Scientist: The target is an Fe-S-cluster oxidoreductase.

Target sequence: METDLIKIKNLTKEKADENWIFRTFLKGYDNENLDSIVHKLFKQVSEAIDCTSCGNCCKEIQPILKKIDINKLSKSLHITPDQFITNYVNKDEDGDSRLYKLPCPFLKGNKCTEYESRPAACISYPHLDKKDFFFRLIGVVNNYSICPIVFNVYEGLKSELNSEFIDFMKDFG

Starting binder: SKLREALEYLLSEIMGIRGFKGKLVVRMLEYAAKELMKKKGMSQEEAIELISEFLKKAKKKKLSFKEIDIEMDKFVIRILQ

A model of the two together, with the target as the first chain:
Amino acid sequence: METDLIKIKNLTKEKADENWIFRTFLKGYDNENLDSIVHKLFKQVSEAIDCTSCGNCCKEIQPILKKIDINKLSKSLHITPDQFITNYVNKDEDGDSRLYKLPCPFLKGNKCTEYESRPAACISYPHLDKKDFFFRLIGVVNNYSICPIVFNVYEGLKSELNSEFIDFMKDFG
Amino acid sequence: SKLREALEYLLSEIMGIRGFKGKLVVRMLEYAAKELMKKKGMSQEEAIELISEFLKKAKKKKLSFKEIDIEMDKFVIRILQ
């Protein structure tokens, strides 16, 4: 398991082409048990890595905020939902509401000051326990350099699927 | 395959991308087309047309290969929803 954020950042640069090619391989990997492999790796990695002491996703990721998330956070902060939207919410290019800046305004030290009112996106991050792993591939290459759990799950996939990936690479000569 | 050949032609015509990078993008496009056909019941022609629309947008935005990969996934997911 690798948990050193500096080393992960350096390995991300070193492995950039490999990661991009492997992502393409995964899209074409039509195996009914891919979710099972990912969920097993996620469980193993999550048991080995303490996310509550990291905080790096709060420094680097603007979570999507649904109406229920906005209502929970505004209540916790003792402001109206409209005040929360004005002060803390931006729309992204896709029209989704997101927290307005990085680092997260609720990050203090490496801990969330609104932990009990966390948005659903923060609760489920990095989303690797969810069904249909290919939906996770949207963020996985970007999250690879940010989250030690994503890094180690993705590297574990390379190990689990190594022979199939080698066969895929033969098409490229 | 007829699908891969059509996508190779389409990529060349719209973006002019060839070689190793072109081969990889064709795989991205082929996967996207197959997902649309499988899960939405599109004909091959309908899937190719949607991918053509995506590629024209990607060209206007001057997307890198990594950005094409990510944005194609977003495009497909929105259609499947």
């Amino acid at each position: 398991m690798e948990t050193d954020l500096i080393k992960i950042k350096n390995l991300t640069k070193e492995k950039a082409d490999e990661n991009w090619i492997f992502r393409t391989f995964l899209k074409g990997y039509d195996n009914e048990n891919l979710d099972s492999i990912v969920h097993k790796l996620f469980k193993q990695v999550s048991e080995a890595i303490d996310c509550t002491s990291c905080g790096n996703c709060c420094k680097e990721i603007q979570p999507i905020l649904k109406k229920i998330d906005i209502n929970k956070l505004s209540k916790s902060l003792h402001i109206t939902p409209d005040q929360f939207i004005t002060n803390y919410v931006n729309k992204d290019e896709d029209g989704d509401s997101r927290l307005y800046k990085l680092p997260c305004p609720f990050l203090k030290g490496n801990k969330c000051t609104e932990y009990e009112s966390r948005p659903a996106a923060c609760i489920s991050y990095p989303h690797l326990d969810k069904k249909d792993f290919f939906f996770r591939l949207i963020g996985v290459v970007n999250n690879y350099s940010i989250c030690p759990i994503v890094f180690n799950v993705y590297e574990g996939l390379k190990s689990e699927l190594n022979s199939e990936f080698i066969d895929f690479m033969k098409d490229f000569g | 395959s007829k699908l891969r050949e059509a996508l190779e032609y389409l990529l060349s015509e719209i973006m002019g991308i060839r070689g190793f990078k072109g081969k990889l993008v064709v795989r991205m496009l082929e996967y996207a087309a197959k997902e649309l056909m499988k899960k939405k019941g599109m004909s091959q022609e309908e899937a190719i047309e949607l991918i053509s629309e995506f590629l024209k947008k990607a060209k206007k935005k001057k997307l890198s290969f990594k950005e094409i990969d990510i944005e194609m996934d977003k495009f497909v997911i929105r259609i499947l929803q």

Colleague: All the structures and binding outcomes here are predictions from modeled complexes, not measurements.

Scientist: L24, in the binder's second helix, packs against the target's W20, I21, T24 and F172. Does the L24I variant lose or gain affinity?

Colleague: It is predicted to lose affinity, and no reliable pose emerges. Isoleucine is just as hydrophobic but branches closer to the backbone, which may fit poorly among its present neighbors. The starting binder remains the parent sequence.

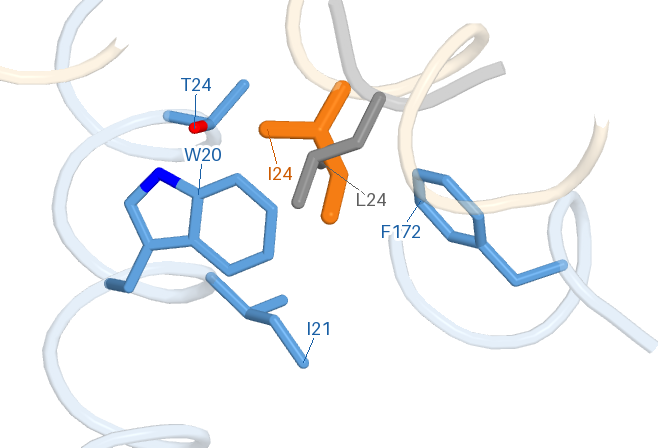
L24I overlaid on the parent pose near target W20, I21, T24 and F172, with the old side chain gray, the new one orange and target residues blue. In every panel, a dashed line is a polar contact in that particular model; only those that persist from model to model count as bonds in the text.

Scientist: In the fourth helix, binder D69 and D73 both form salt bridges with target R23 and K27, and touch W20 and I138 respectively. Is L24Y+D69N+D73A harmful or helpful?

Colleague: Very harmful, the predictions suggest, with no dependable pose. Removing two negative charges opposite a positive patch could be costly, as could crowding in a tyrosine, but the effects can't be separated.

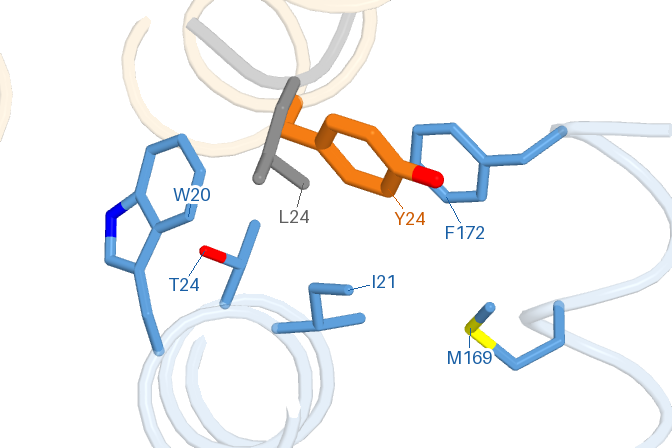
L24Y overlaid on the parent pose near target W20, I21, T24 and F172.

Scientist: Binder R27 pairs with target D171 and lies against F172, while binder K66 touches target V141. True or false: R27I+K66L+D69E would favor binding.

Colleague: False; it is expected to disfavor binding strongly, and its placement is uncertain. Isoleucine lacks arginine's reach and charge, and glutamate moves its charge farther out than aspartate. Any of the three replacements could be responsible.

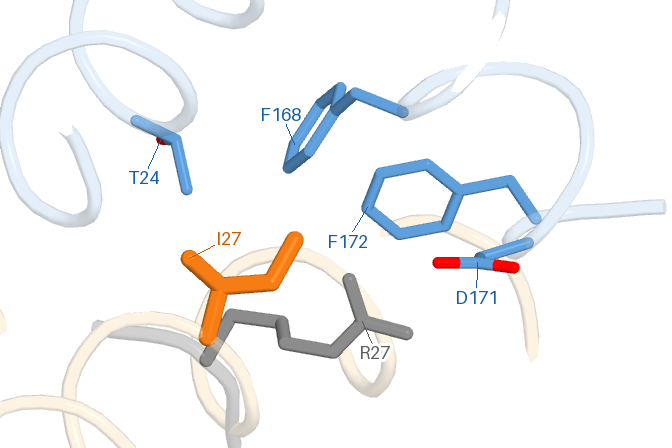
R27I with target T24, F168, D171 and F172.

Scientist: How does R27K alone, at that same contact with target D171 and F172, fare against the parent sequence?

Colleague: It fares worse in the model. The pose shifts, and the lysine hydrogen-bonds to the backbone of target K27 and Y29. Binder F20 and M28 find new partners, but binder K23 loses target F172 and binder L24 loses W20. Charge alone seems insufficient here; arginine's broad, flat tip may help seat the helix.

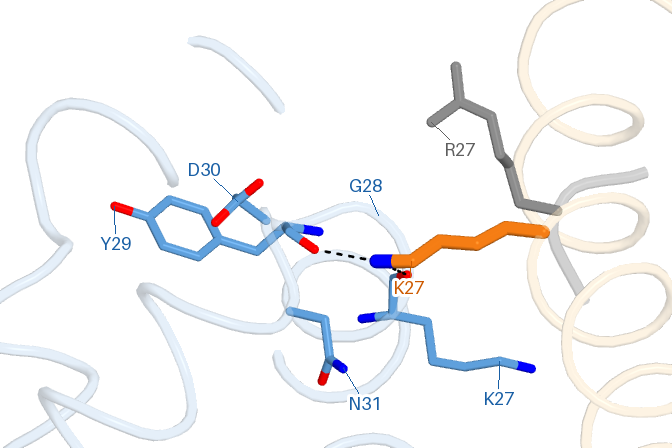
R27K near target K27, G28 and Y29, with the old binder overlaid on the new pose.

Scientist: Binder Y31 rests on target K27 and G28, hydrogen-bonding to the K27 backbone. Binder I77 meets target F134, F135 and I138. Does L24M+Y31D+I77Y weaken or strengthen binding?

Colleague: It greatly weakens predicted binding and leaves no trustworthy pose. Three packing residues change together, so the cause is unclear. Aspartate can't supply a ring's surface, and tyrosine may be too large at 77.

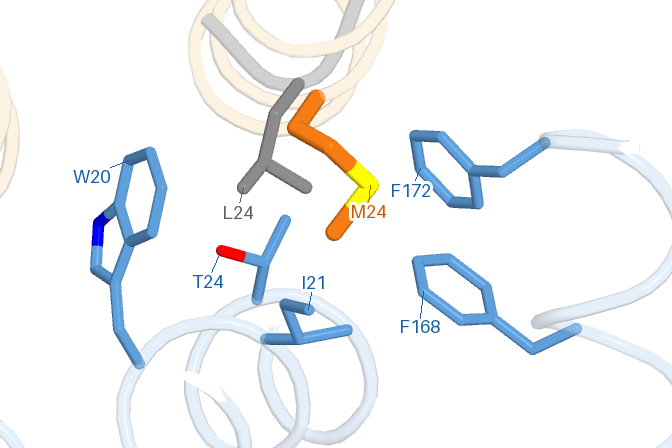
L24M overlaid on the parent pose near target W20, I21, T24 and F172.

Scientist: Binder F65 packs against target W20. Does F65H+K66R+D73E, which also alters the contact with target V141 and the bridges to R23 and K27, lose or gain affinity?

Colleague: It loses affinity in the prediction, and the pose is unresolved. Both charges survive, so I suspect the more polar histidine or the longer acid, though neither is tested alone.

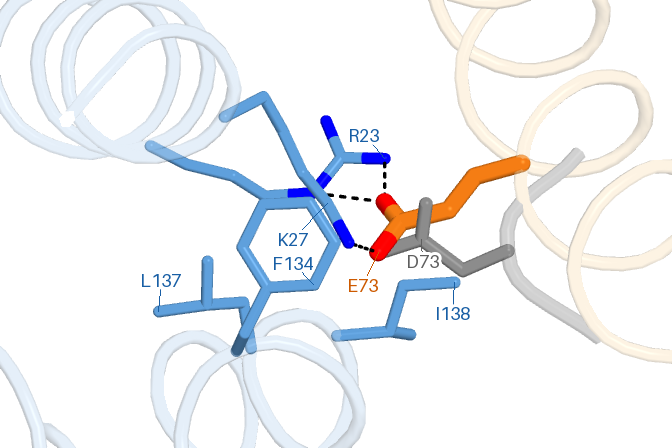
D73E with target R23, K27, F134 and I138.

Scientist: Binder F20 sits against target I21 and F172, binder M28 against W20, and binder R78 only grazes D94. Is F20M+M28K+R78F harmful or helpful?

Colleague: Very harmful, by the model, which can't place it reliably. Losing a ring from a hydrophobic patch is one possible cause, and bringing a lysine near the target's positive K27 is another.

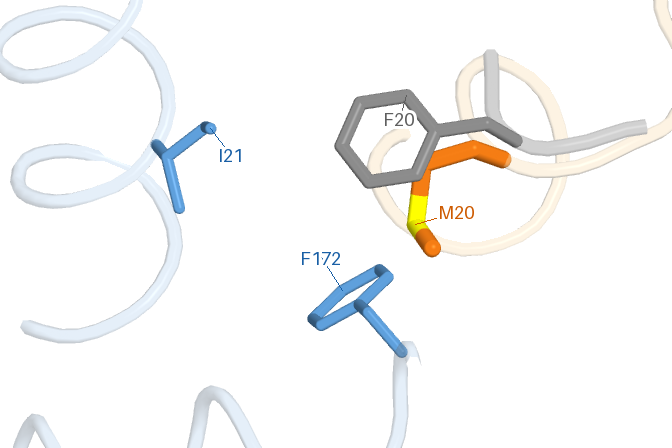
F20M overlaid on the parent pose near target I21 and F172.

Scientist: Back to binder I77, on target F134, F135 and I138. True or false: I77T would favor binding.

Colleague: False; it is predicted to disfavor binding. Threonine makes no lasting contact, and binder K74 loses target I138 as well. A hydroxyl is probably a poor match for this oily patch.

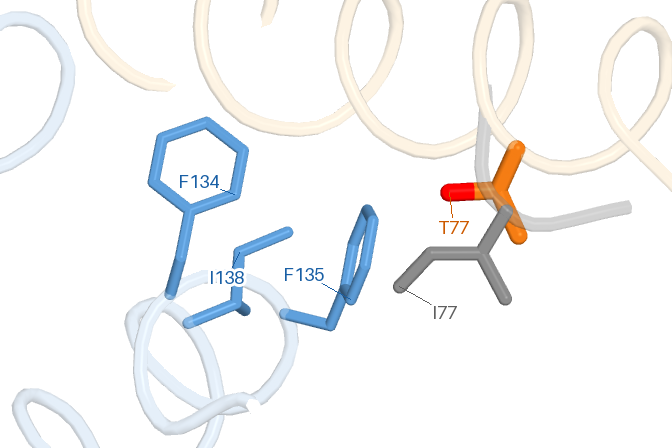
I77T with target F134, F135 and I138.

Scientist: Binder M28 touches target W20, whereas R4, in the binder's first helix, and L80, in its fourth, have no steady partner. How does R4N+M28S+L80I fare?

Colleague: It fares better in the prediction and becomes the parent sequence. Binder S28 just brushes target T24 and K27, while N4 and I80 stay out of contact. Binder R27 gains target T24 but loses its D171 salt bridge, and binder I77 loses F135. These contacts don't explain the gain. A smaller residue at 28 might let the helix settle, but no variant isolates it.

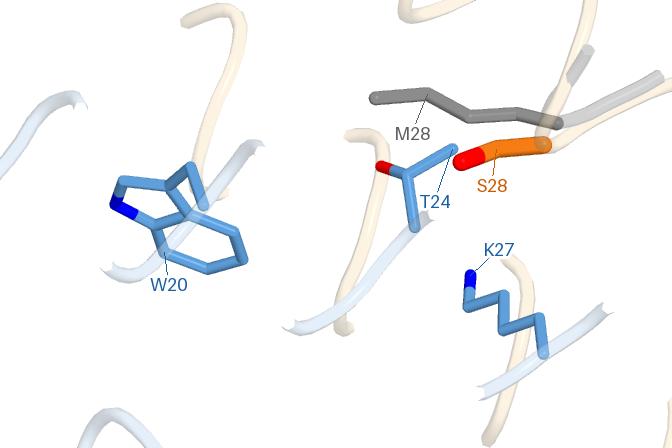
M28S with target W20, T24 and K27.

Scientist: Binder E35, in the second helix, touches target F133. Does E35Q weaken or strengthen binding?

Colleague: Hold that one for a moment, since position 20 comes first.

Scientist: Binder F20 packs against target I21 and F172. Binder K61, in the third helix, has no steady contact, and binder E71 lies near the similarly charged target D94. Does F20L+K61L+E71D weaken or strengthen binding?

Colleague: It weakens computed binding sharply, with no credible pose. F20 is the only packing residue replaced, and both variants lacking it do badly. That suggests its ring matters, although each carries other replacements.

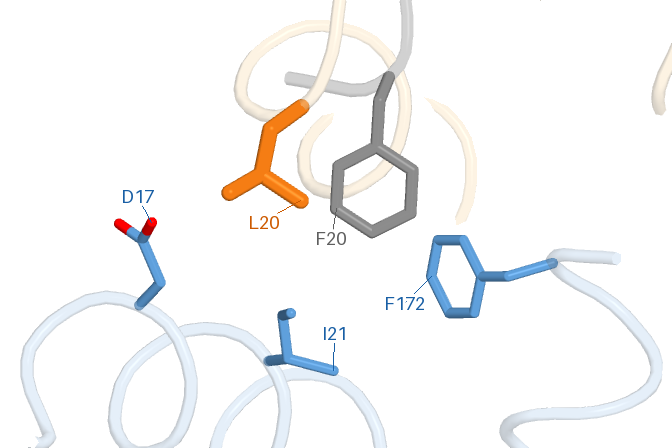
F20L with target D17, I21 and F172.

Scientist: And does E35Q, at that contact with target F133, lose or gain affinity?

Colleague: Neither, as far as the predictions show, so the parent sequence stays. Glutamine makes no steady contact. Binder R27 regains its bridge to target D171 and trades F172 for F168, while binder Y31 picks up target T24. The charge at 35 appears to matter little.

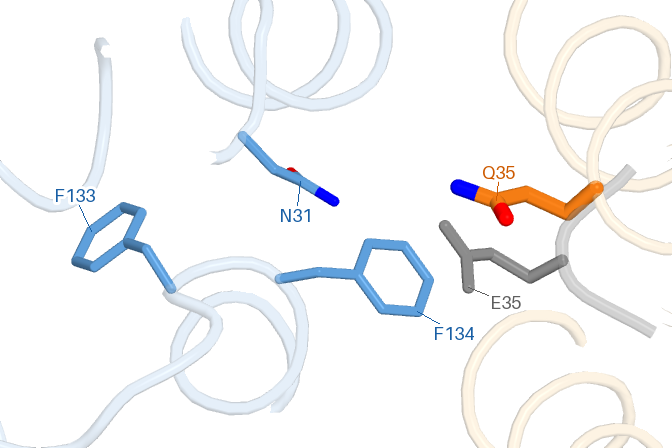
E35Q with target N31, F133 and F134.

Scientist: In the current parent sequence, binder L24 touches target I21, T24 and F172. Is L24I harmful or helpful here?

Colleague: Helpful, according to the model, and it is carried forward. Isoleucine keeps those contacts and adds target W20. Binder F20 reaches target M169, and binder K21 packs on W20 and forms a salt bridge with D17. The same replacement hurt the starting binder's prediction, so context matters. Perhaps trimming M28, one helical turn away, makes room for the different shape.

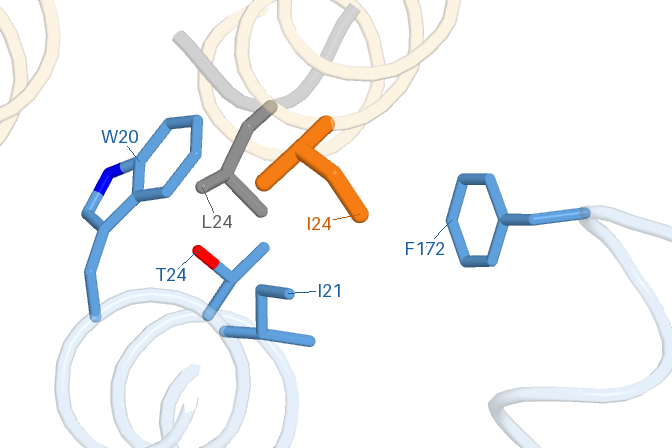
L24I with target W20, I21, T24 and F172.

Scientist: Binder K23 lies on target F172, binder F65 on W20, and binder I77 now on F135 and I138. True or false: K23A+F65L+I77A would favor binding.

Colleague: False; predicted binding is about the same, and the variant isn't kept. Binder A23 and L65 retain their partners, and A77 keeps target F135. Binder D69 swaps packing on target W20 for a hydrogen bond, and binder K66 loses A16. Smaller nonpolar residues seem tolerated together, hinting that threonine's trouble at 77 is polarity more than size, though the parent sequence differs.

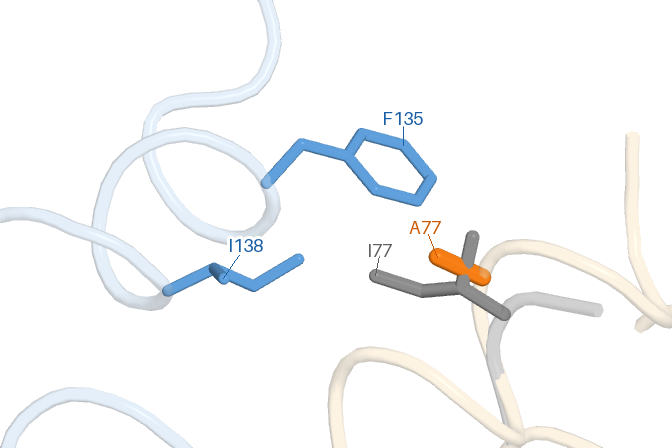
I77A with target F135 and I138.

Scientist: Binder S28 now hydrogen-bonds to target K27, binder Y31 covers target T24, K27 and G28, and binder R78 pairs with D94. How does S28H+Y31F+R78N fare?

Colleague: Much worse in the prediction, and no pose is convincing. Histidine may crowd target K27, phenylalanine lacks tyrosine's hydroxyl, and asparagine can't form the salt bridge. Their shares are unknown.

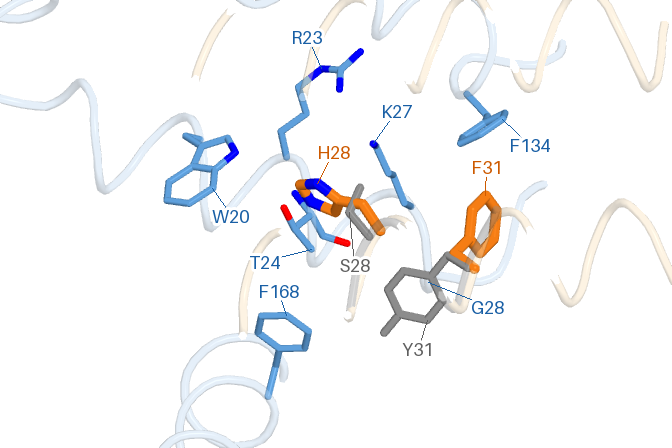
Y31F and S28H overlaid on the parent pose near target T24, K27 and G28.

Scientist: Does S28P alone, at that hydrogen bond to target K27, weaken or strengthen binding?

Colleague: It is expected to weaken binding greatly, again without a reliable pose. Proline removes the hydroxyl and probably distorts the second helix amid its main contacts.

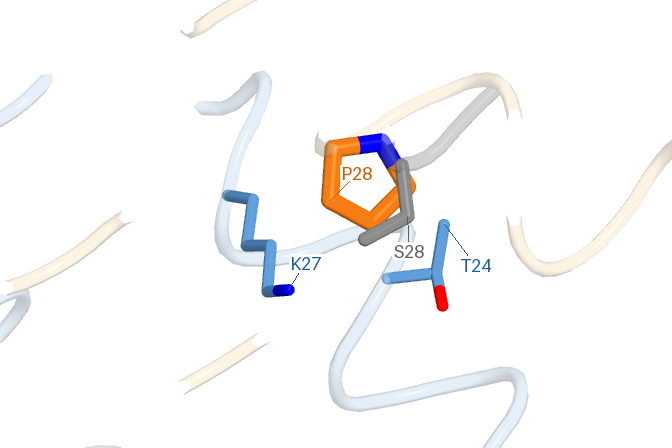
S28P overlaid on the parent pose near target T24 and K27.

Scientist: Binder K21 and K66 both form salt bridges with target D17 and touch W20, with K66 also on A16. Binder A32 has no steady contact. Does K21F+A32S+K66R lose or gain affinity?

Colleague: It gains predicted affinity and becomes the parent sequence. Binder F21 packs against target D17 and W20, R66 against W20, and S32 hydrogen-bonds to target K27. The backbone of binder S28 also bonds to that lysine, and binder I70 reaches target I138. Binder D69 gains a hydrogen bond to W20 but loses its bridges to target R23 and K27. Added packing and hydrogen bonds may outweigh the lost salt bridges, though no single replacement can take the credit.

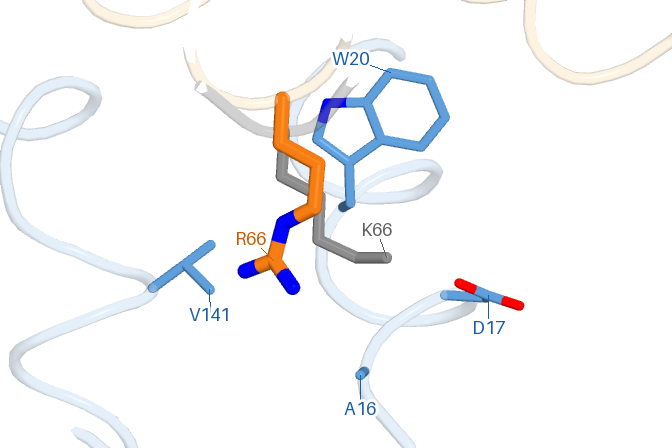
K66R with target A16, D17, W20 and V141.

Scientist: Which design comes out best overall?

Colleague: That one, which carries R4N+K21F+L24I+M28S+A32S+K66R+L80I. It is predicted to bind far better than the starting binder, with a confidently modeled interface.

Final binder: SKLNEALEYLLSEIMGIRGFFGKIVVRSLEYSAKELMKKKGMSQEEAIELISEFLKKAKKKKLSFREIDIEMDKFVIRIIQ

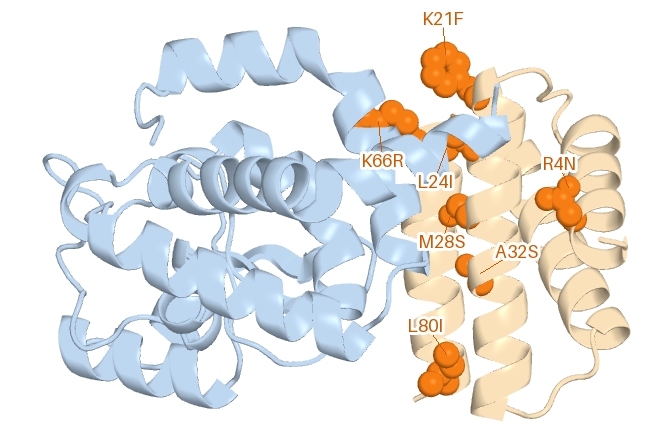
The final complex, with the target pale blue, the binder pale orange and side chains that differ from the start as orange spheres.

Scientist: So what does this target want from a binder?

Colleague: The predictions favor hydrophobic packing from the second and fourth helices. Binder F20 and I24 cover target I21 and F172, with isoleucine preferred only in the later context. Binder F21, I24, V25, F65 and R66 surround target W20. A nonpolar residue at 77 suits the target's F134, F135 and I138.

Among polar residues, they favor arginine at binder 27, against target D171 and F172. The best design also holds target K27 with serines at 28 and 32, tyrosine at 31 and aspartate at 73, which pairs with target R23 too.

They disfavor lysine at 27, proline at 28 and threonine at 77. Replacing binder F20, Y31, D69 or D73 also looks risky, though that evidence comes only from combined replacements.